# Substitutions in a minibinder against a J domain-containing protein

The target was a J domain-containing protein from Rhamnella rubrinervis.

Target sequence: MDMDVDHYSVLGLPSGEEGAELTEKEISRAYKAKALELHPDKRPHDPNAHSNFQKLKSSYDILKDEKARKLFDYLLKVKKEQLRGQSERDAKRRKMVADLERERAAFGAKAREKKRRELQGILKRMQEQGQCKQAKWKLIRLIRRPI

Starting minibinder: DEFVDYLIKMMKGMSIDEAMSAAMKAFRAIKDNPDLSDETKNRLYNKIMMAFFQLVKERKAEEDDQ

Backbone model:
């Protein structure tokens, strides 16, 4: 999962269609609240405090510019469509594997049934001929031979 | 990456609105490219987005000089 690019989430805001409806005042208010929480002066024990604050500021700079925000909102839409396509390909792949496994199982069952019918036919023909013990022994040997 | 680098250079000669339209078309072309992994696609999106934002900042600085 890419870490980058959800600038609304960096400010603690909803993204996508909900984020696109936010006013500049709402975005500015969220930035100010988040800036107070992440300010390095309040986090002297966090070695990442300054970096996290700069990341917050960079995300706000993009969202406060009307043209940059518009393009970013469009990019979020493109990424959402890309993610949906990935999920659909994964579902198709799982279905294809399941269908192949079902076909293999059906093939195995068909092969066992064909062998059973062959054996039944042999036994029926021997019964029709009124077979002697010797013929019956031949059938037993055929069954006992390694297959 | 070479196509994206060329696009970024061309954007510098475009108006902001023209550059935004070109970036949107590039996002679509990248998304629809079957030869790119999702990771590569996302990297290219970010490169274009950052280039566009940098262009916006440069144009604001030019306006202030006038």
């Amino acid at each position: 999962m890419d870490m980058d690019v959800d600038h609304y989430s960096v400010l603690g805001l909803p993204s996508g269609e909900e984020g696109a409806e936010l006013t500049e005042k709402e975005i500015s208010r969220a930035y100010k609240a988040k800036a107070l929480e992440l300010h390095p002066d309040k986090r002297p024990h966090d070695p990442n405090a300054h970096s996290n604050f700069q990341k917050l500021k960079s995300s706000y700079d993009i969202l406060k510019d009307e043209k940059a925000r518009k393009l970013f909102d469009y990019l979020l839409k493109v990424k959402k469509e890309q993610l949906r396509g990935q999920s659909e390909r994964d579902a198709k792949r799982r279905k294809m594997v399941a269908d192949l496994e079902r076909e293999r199982a059906a093939f195995g069952a068909k092969a066992r049934e064909k062998k059973r019918r062959e054996l039944q036919g042999i036994l029926k023909r021997m019964q029709e001929q009124g077979q002697c013990k010797q013929a019956k022994w031949k059938l037993i040997r055929l069954i006992r031979r390694p297959i | 990456d070479e196509f994206v680098d060329y696009l970024i250079k061309m954007m510098k000669g475009m108006s902001i609105d023209e550059a935004m339209s070109a970036a949107m078309k590039a996002f679509r072309a990248i998304k629809d490219n079957p030869d790119l992994s999702d990771e590569t696609k996302n990297r290219l999106y970010n490169k274009i987005m950052m280039a566009f934002f940098q262009l916006v900042k440069e144009r604001k600085a030019e306006e202030d000089d006038q």

Every structure and binding effect described here was predicted by computer rather than measured.

## Candidate 1: D17E, N42Q, F52L

In the starting binder, D17 formed a salt bridge with target K67, N42 hydrogen-bonded to target Q82, and F52 lay against target K67, A68 and L71. With all three replaced, predicted binding was greatly reduced, and the starting design remained the parent sequence. No reliable complex emerged. Lengthening two polar side chains may have misaligned their bonds, but no single substitution could be blamed.

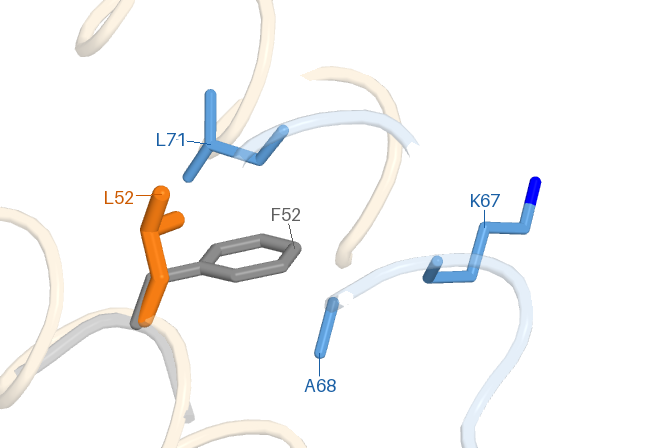
F52L overlaid on the parent pose near K67, A68 and L71, with the old side chain gray, the new one orange and target residues blue. In every panel, a dashed line is a polar contact in that particular model; the text goes by what most predictions agree on, which may be fewer bonds.

## Candidate 2: A23I, K31R, F52E

In the binder's second helix, A23 touched target L71 and K31 met target V78, E81 and Q82; F52 reached L71 from the third helix. This candidate ranked far worse and could not be placed with confidence. Isoleucine may have crowded a small space, while glutamate would have put a charge against a nonpolar surface.

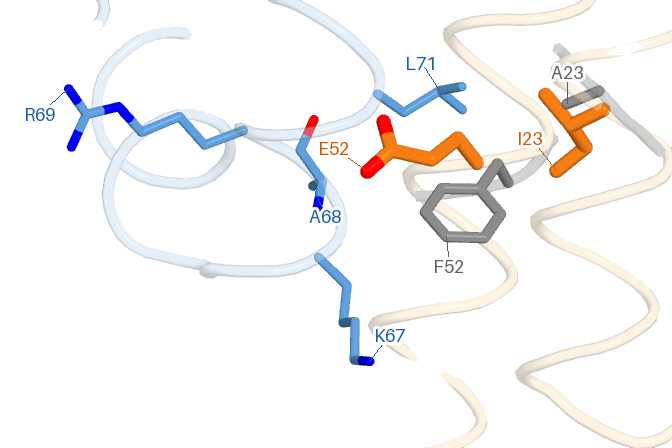
F52E and A23I overlaid on the parent pose near target K67, A68, R69 and L71.

## Candidate 3: R28D, N33D, N46Q, F53W

Binder R28 hydrogen-bonded to target Y74 and paired with E81. N46 hydrogen-bonded to target D4, F53 rested on target D61, I62 and A68, and loop residue N33 had no steady partner. Predicted binding improved, making this the parent sequence.

W53 extended its contacts to target D65, while Q46 only grazed the target's N-terminus. D28 bonded to and leaned on Y74 but sat near the like-charged E81, which now paired with binder K31. Binder D38 also reached target Q86. The broader tryptophan ring may have helped, though its effect was not isolated.

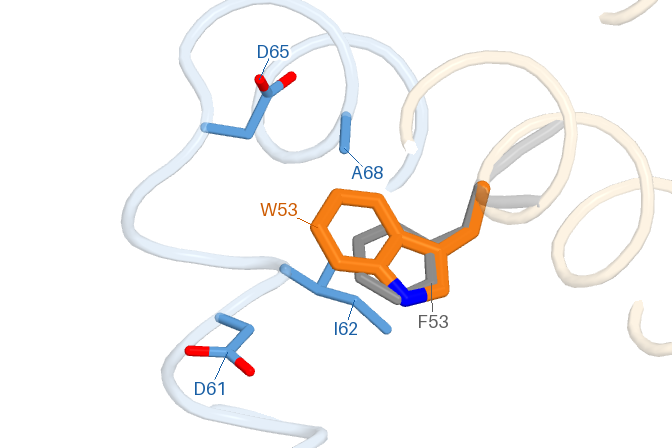
F53W beside target D61, I62, D65 and A68, with the old binder overlaid on the new pose.

## Candidate 4: M20L, A23S, V56I

Binder M20 covered target K67, K70 and L71, A23 touched L71, and V56 just brushed target D65. Predicted binding was essentially unchanged, so the parent stayed. In a shifted pose, L20 gave up K67, S23 kept L71, and I56 met target D65, K67 and A68. These gains may have been offset at the other end, where binder K31 and D38 lost contacts with target Q82 and Q86.

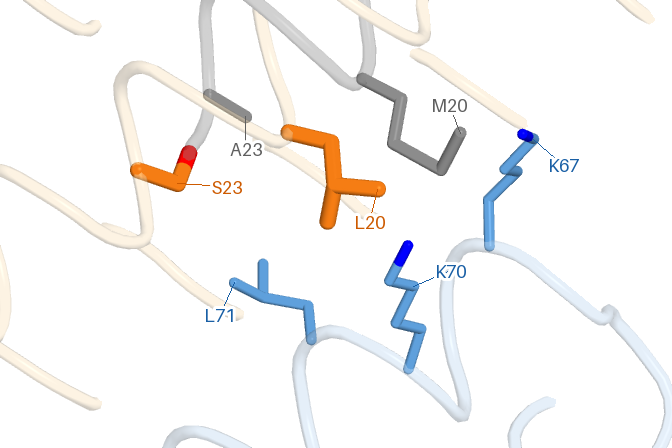
M20L and A23S beside target K67, K70 and L71.

## Candidate 5: D17F, K25P, D35E, Y45Q

Binder D17 paired with target K67, and Y45 lay across target L75, V78, K79 and Q82, hydrogen-bonding to the last. K25 and D35 made no lasting contact. The candidate was predicted to bind far more weakly, with no dependable pose. Losing the salt bridge or the aromatic ring could have been responsible, as could the proline, which tends to break helices.

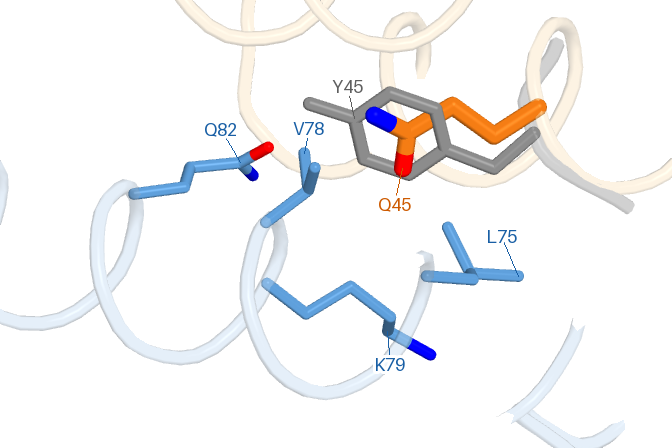
Y45Q overlaid on the parent pose near target L75, V78, K79 and Q82.

## Candidate 6: D35S, L36M, F52L

Binder loop residues D35 and L36 had no steady partners, whereas F52 touched target K67, A68 and L71. The candidate ranked about level with the parent, which was kept. L52 held only L71, binder M50 gained target M3, and D38 lost target Q86. A smaller nonpolar residue thus seemed tolerable at 52, casting more suspicion on D17E and N42Q in candidate 1.

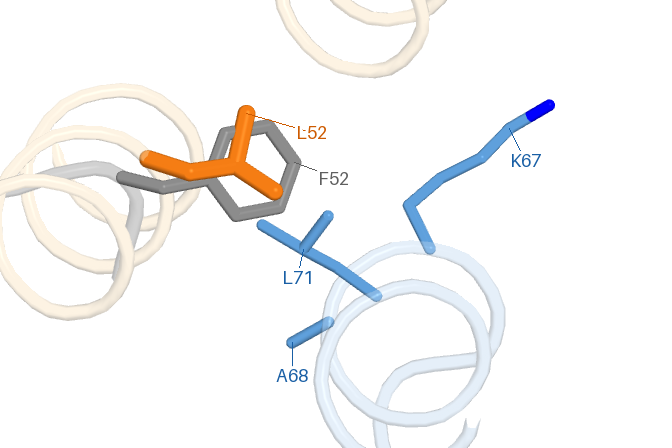
F52L beside target K67, A68 and L71.

## Candidate 7: I16S, D38E, F52L

Binder I16 rested on target K67, which F52 also touched along with A68 and L71. D38, in the third helix, met target Q82 and Q86 and formed a salt bridge with R89. Predicted binding was reduced. The pose moved: S16 still touched K67 and L52 kept L71, but E38 lost R89 and Q86 and scarcely reached Q82. Since F52L had been tolerated, D38E or I16S was the likelier cause.

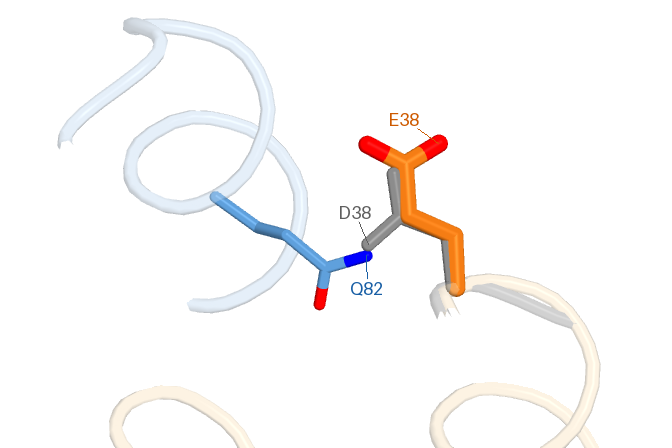
D38E beside target Q82, with the old binder overlaid on the new pose.

## Candidate 8: A26D, D35F, W53I

Binder A26 and D35 had no steady contact, while W53 spanned target D61, I62, D65 and A68. This candidate ranked far better and became the parent sequence. The pose shifted, I53 touched only I62, and binder K31 lost target Q82. Neither D26 nor F35 engaged the target, so the contacts did not explain the gain. An effect on the binder's own conformation was possible.

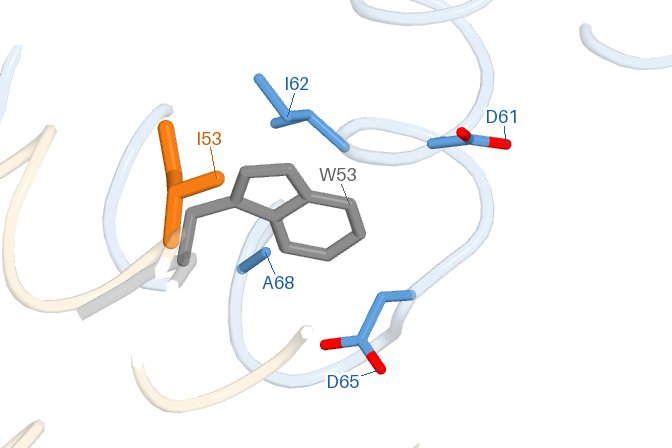
W53I beside target D61, I62, D65 and A68.

## Candidate 9: I16L, D38E, K41R, Y45R

Binder I16 touched target K67. D38, K41 and Y45 surrounded target Q82, with D38 also pairing with R89 and Y45 covering L75, V78 and K79. The result was predicted to bind more weakly than the parent.

L16 kept its contact, but E38 lost R89, R41 hardly reached Q82, and R45 lost V78. E38 and R45 hydrogen-bonded to Q82, while binder N42 no longer did, and binder K31 lost its salt bridge to target E81. The longer side chains probably fitted this cluster less well.

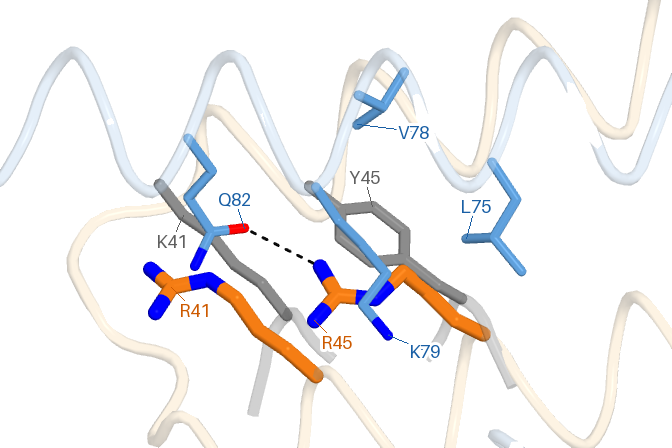
Y45R and K41R beside target L75, V78, K79 and Q82.

## Candidate 10: M20L, K31I, I53W

Binder M20 lay on target K67, K70 and L71. K31 touched target V78 and paired with E81, and I53 met only target I62. Predicted to bind more tightly, this candidate took over as the parent sequence.

L20 kept K70 and L71, I31 traded the salt bridge for packing against V78, E81 and Q82, and W53 again covered D61, I62, D65 and A68. Binder F27 gained target Y74, and D28 was no longer close to E81. Wider packing and less repulsion may both have contributed.

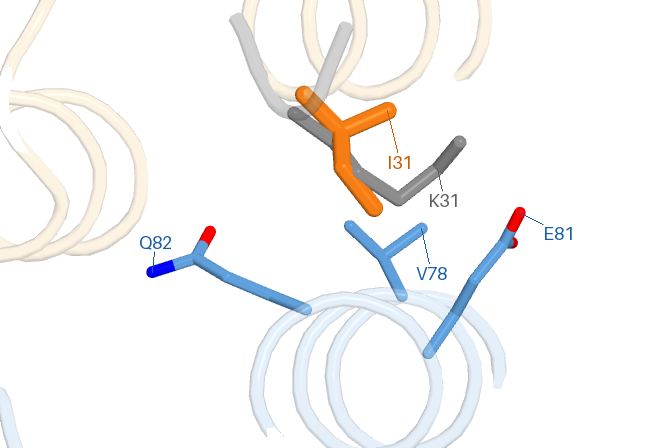
K31I beside target V78, E81 and Q82.

## Candidate 11: M24K, K25R, I31K

Binder M24 touched target K70, L71 and Y74, I31 met target V78, E81 and Q82, and K25 had no steady partner. Predicted binding barely moved, and the parent was retained. K24 held only Y74. K31 lost Q82 but restored its salt bridge to E81, which again lay near binder D28. The charge pair may have compensated for lost packing, so isoleucine did not appear essential at 31.

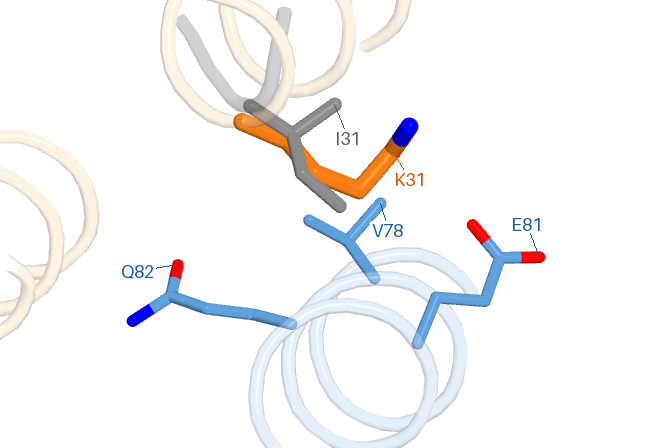
I31K beside target V78, E81 and Q82.

## Candidate 12: D17Q, K41V, Y45S, Q46A

Binder D17 paired with target K67, K41 touched target Q82, Y45 spanned target L75, V78, K79 and Q82, and Q46 met target M3. Predicted binding fell sharply, and no trustworthy pose was found. Neutralizing D17 while shortening three side chains on the third helix probably removed too much of the interface.

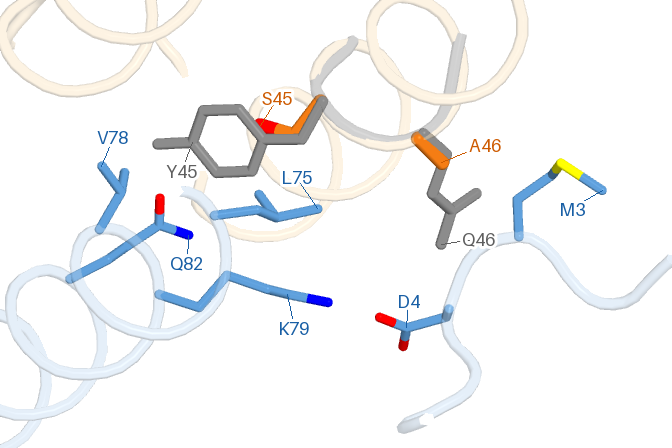
Y45S and Q46A overlaid on the parent pose near target M3, D4, L75, V78, K79 and Q82.

## Candidate 13: I16E, D28E, D38E

Binder I16 leaned on target K67, D28 bonded to target Y74, and D38 engaged target Q82 and R89. The candidate ranked worse than the parent. E16 made only glancing contact with K67, despite their opposite charges. E28 preserved the Y74 contacts, and E38 kept R89 and a hydrogen bond to Q82, though no longer a backbone one. Lost packing at 16 or altered geometry at 38 may have accounted for the decline.

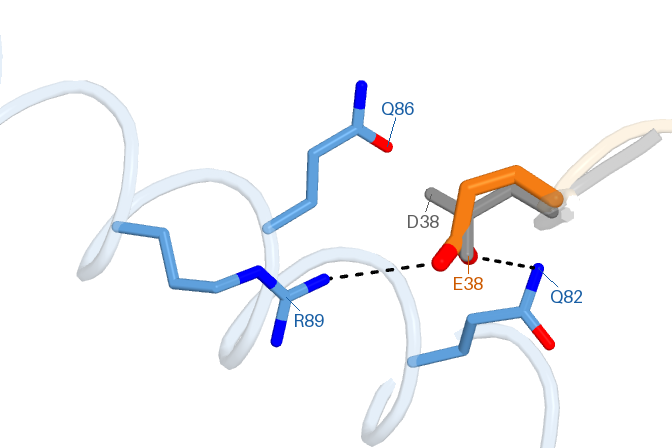
D38E beside target Q82, Q86 and R89.

## Candidate 14: D28E, D38N, K60I

Binder D28 bonded to target Y74, while D38 and K60 formed salt bridges with target R89 and D65, at opposite ends of the interface. This variant was predicted to bind much more weakly and had no credible pose. E28 had kept its contacts in candidate 13, so removing the two charge pairs was the more plausible cause.

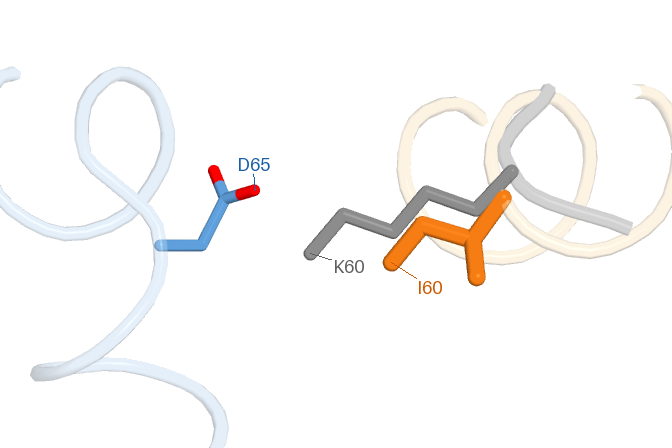
K60I overlaid on the parent pose near target D65.

## Candidate 15: A23L, M24G, D38N

Binder A23 and M24 shared target L71, M24 also reached K70 and Y74, and D38 engaged target Q82 and R89. Predicted binding was strongly reduced, leaving the placement uncertain. Leucine may have been too bulky at 23, glycine could have loosened the helix, and asparagine could not form the salt bridge.

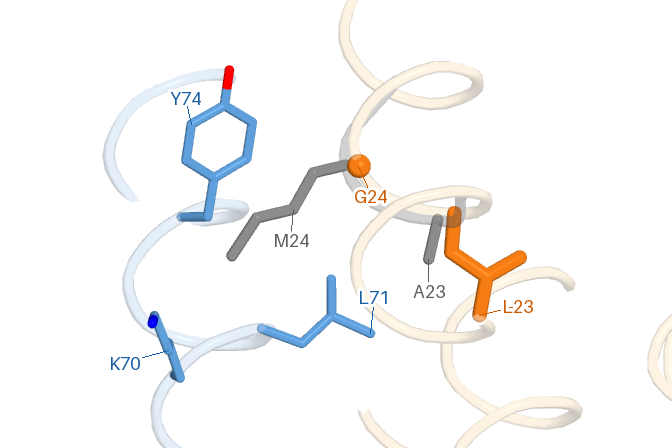
M24G and A23L overlaid on the parent pose near target K70, L71 and Y74.

## Candidate 16: D17W, D28Y, Q46I

Binder D17 paired with target K67, D28 bonded to target Y74, and Q46 touched target M3. The candidate ranked far worse, without a convincing complex. Large rings in place of two short acids may have caused crowding as well as costing the K67 salt bridge.

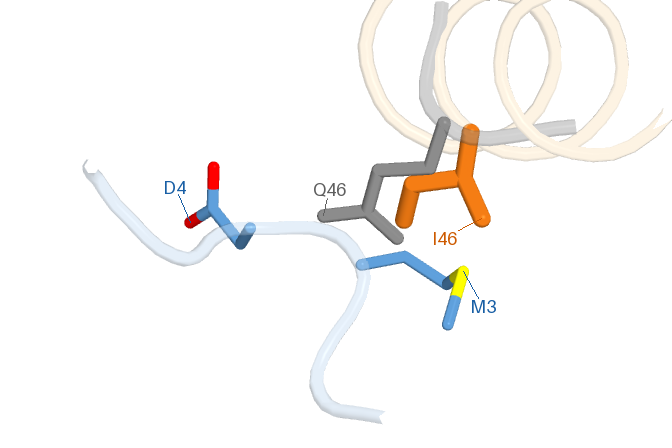
Q46I overlaid on the parent pose near target M3 and D4.

## What the predictions favor

Candidate 10 was the best design overall. It ranked far better than the start and had a confidently predicted interface, carrying M20L, A26D, R28D, K31I, N33D, D35F, N46Q and F53W.

Final minibinder: DEFVDYLIKMMKGMSIDEALSAAMKDFDAIIDDPFLSDETKNRLYQKIMMAFWQLVKERKAEEDDQ

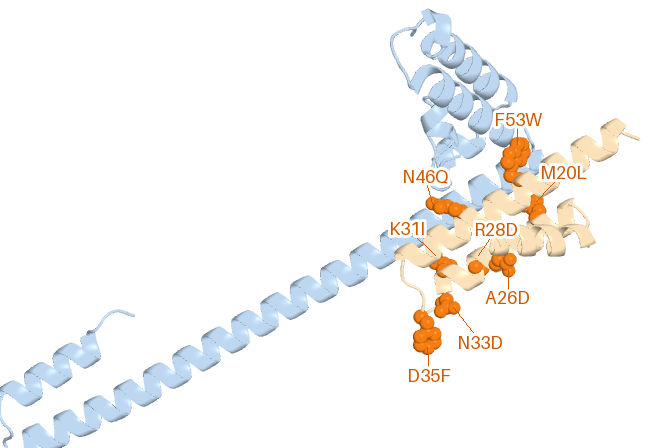
The final complex, with the target pale blue, the binder pale orange and side chains that differ from the start as orange spheres.

The predictions favored a nonpolar center over target L71, F72, Y74, L75 and V78, supplied by binder L20, M24, F27, Y45, M49 and F52. Position 23 appeared to need a small residue, alanine or serine. Position 45 was best left as tyrosine, which both packed and hydrogen-bonded, while 52 tolerated leucine and 31 accepted isoleucine or lysine. Tryptophan and isoleucine at 53 each appeared in improved designs.

Around that center, the predictions favored keeping binder D17, D38 and K60 opposite target K67, R89 and D65. I16 also rested on K67, D28 bonded to target Y74, and K41 and N42 engaged target Q82. D26 and F35 arrived with the largest gain despite lacking steady contacts.

Every candidate that replaced I16, D17, D38 or Y45 ranked worse, even when the acids kept their charge. Because substitutions always came in groups, these were associations rather than isolated effects. With that caveat, the predictions favored leaving those residues alone and avoiding bulk at 23, an acid at 52, and proline or glycine within the second helix.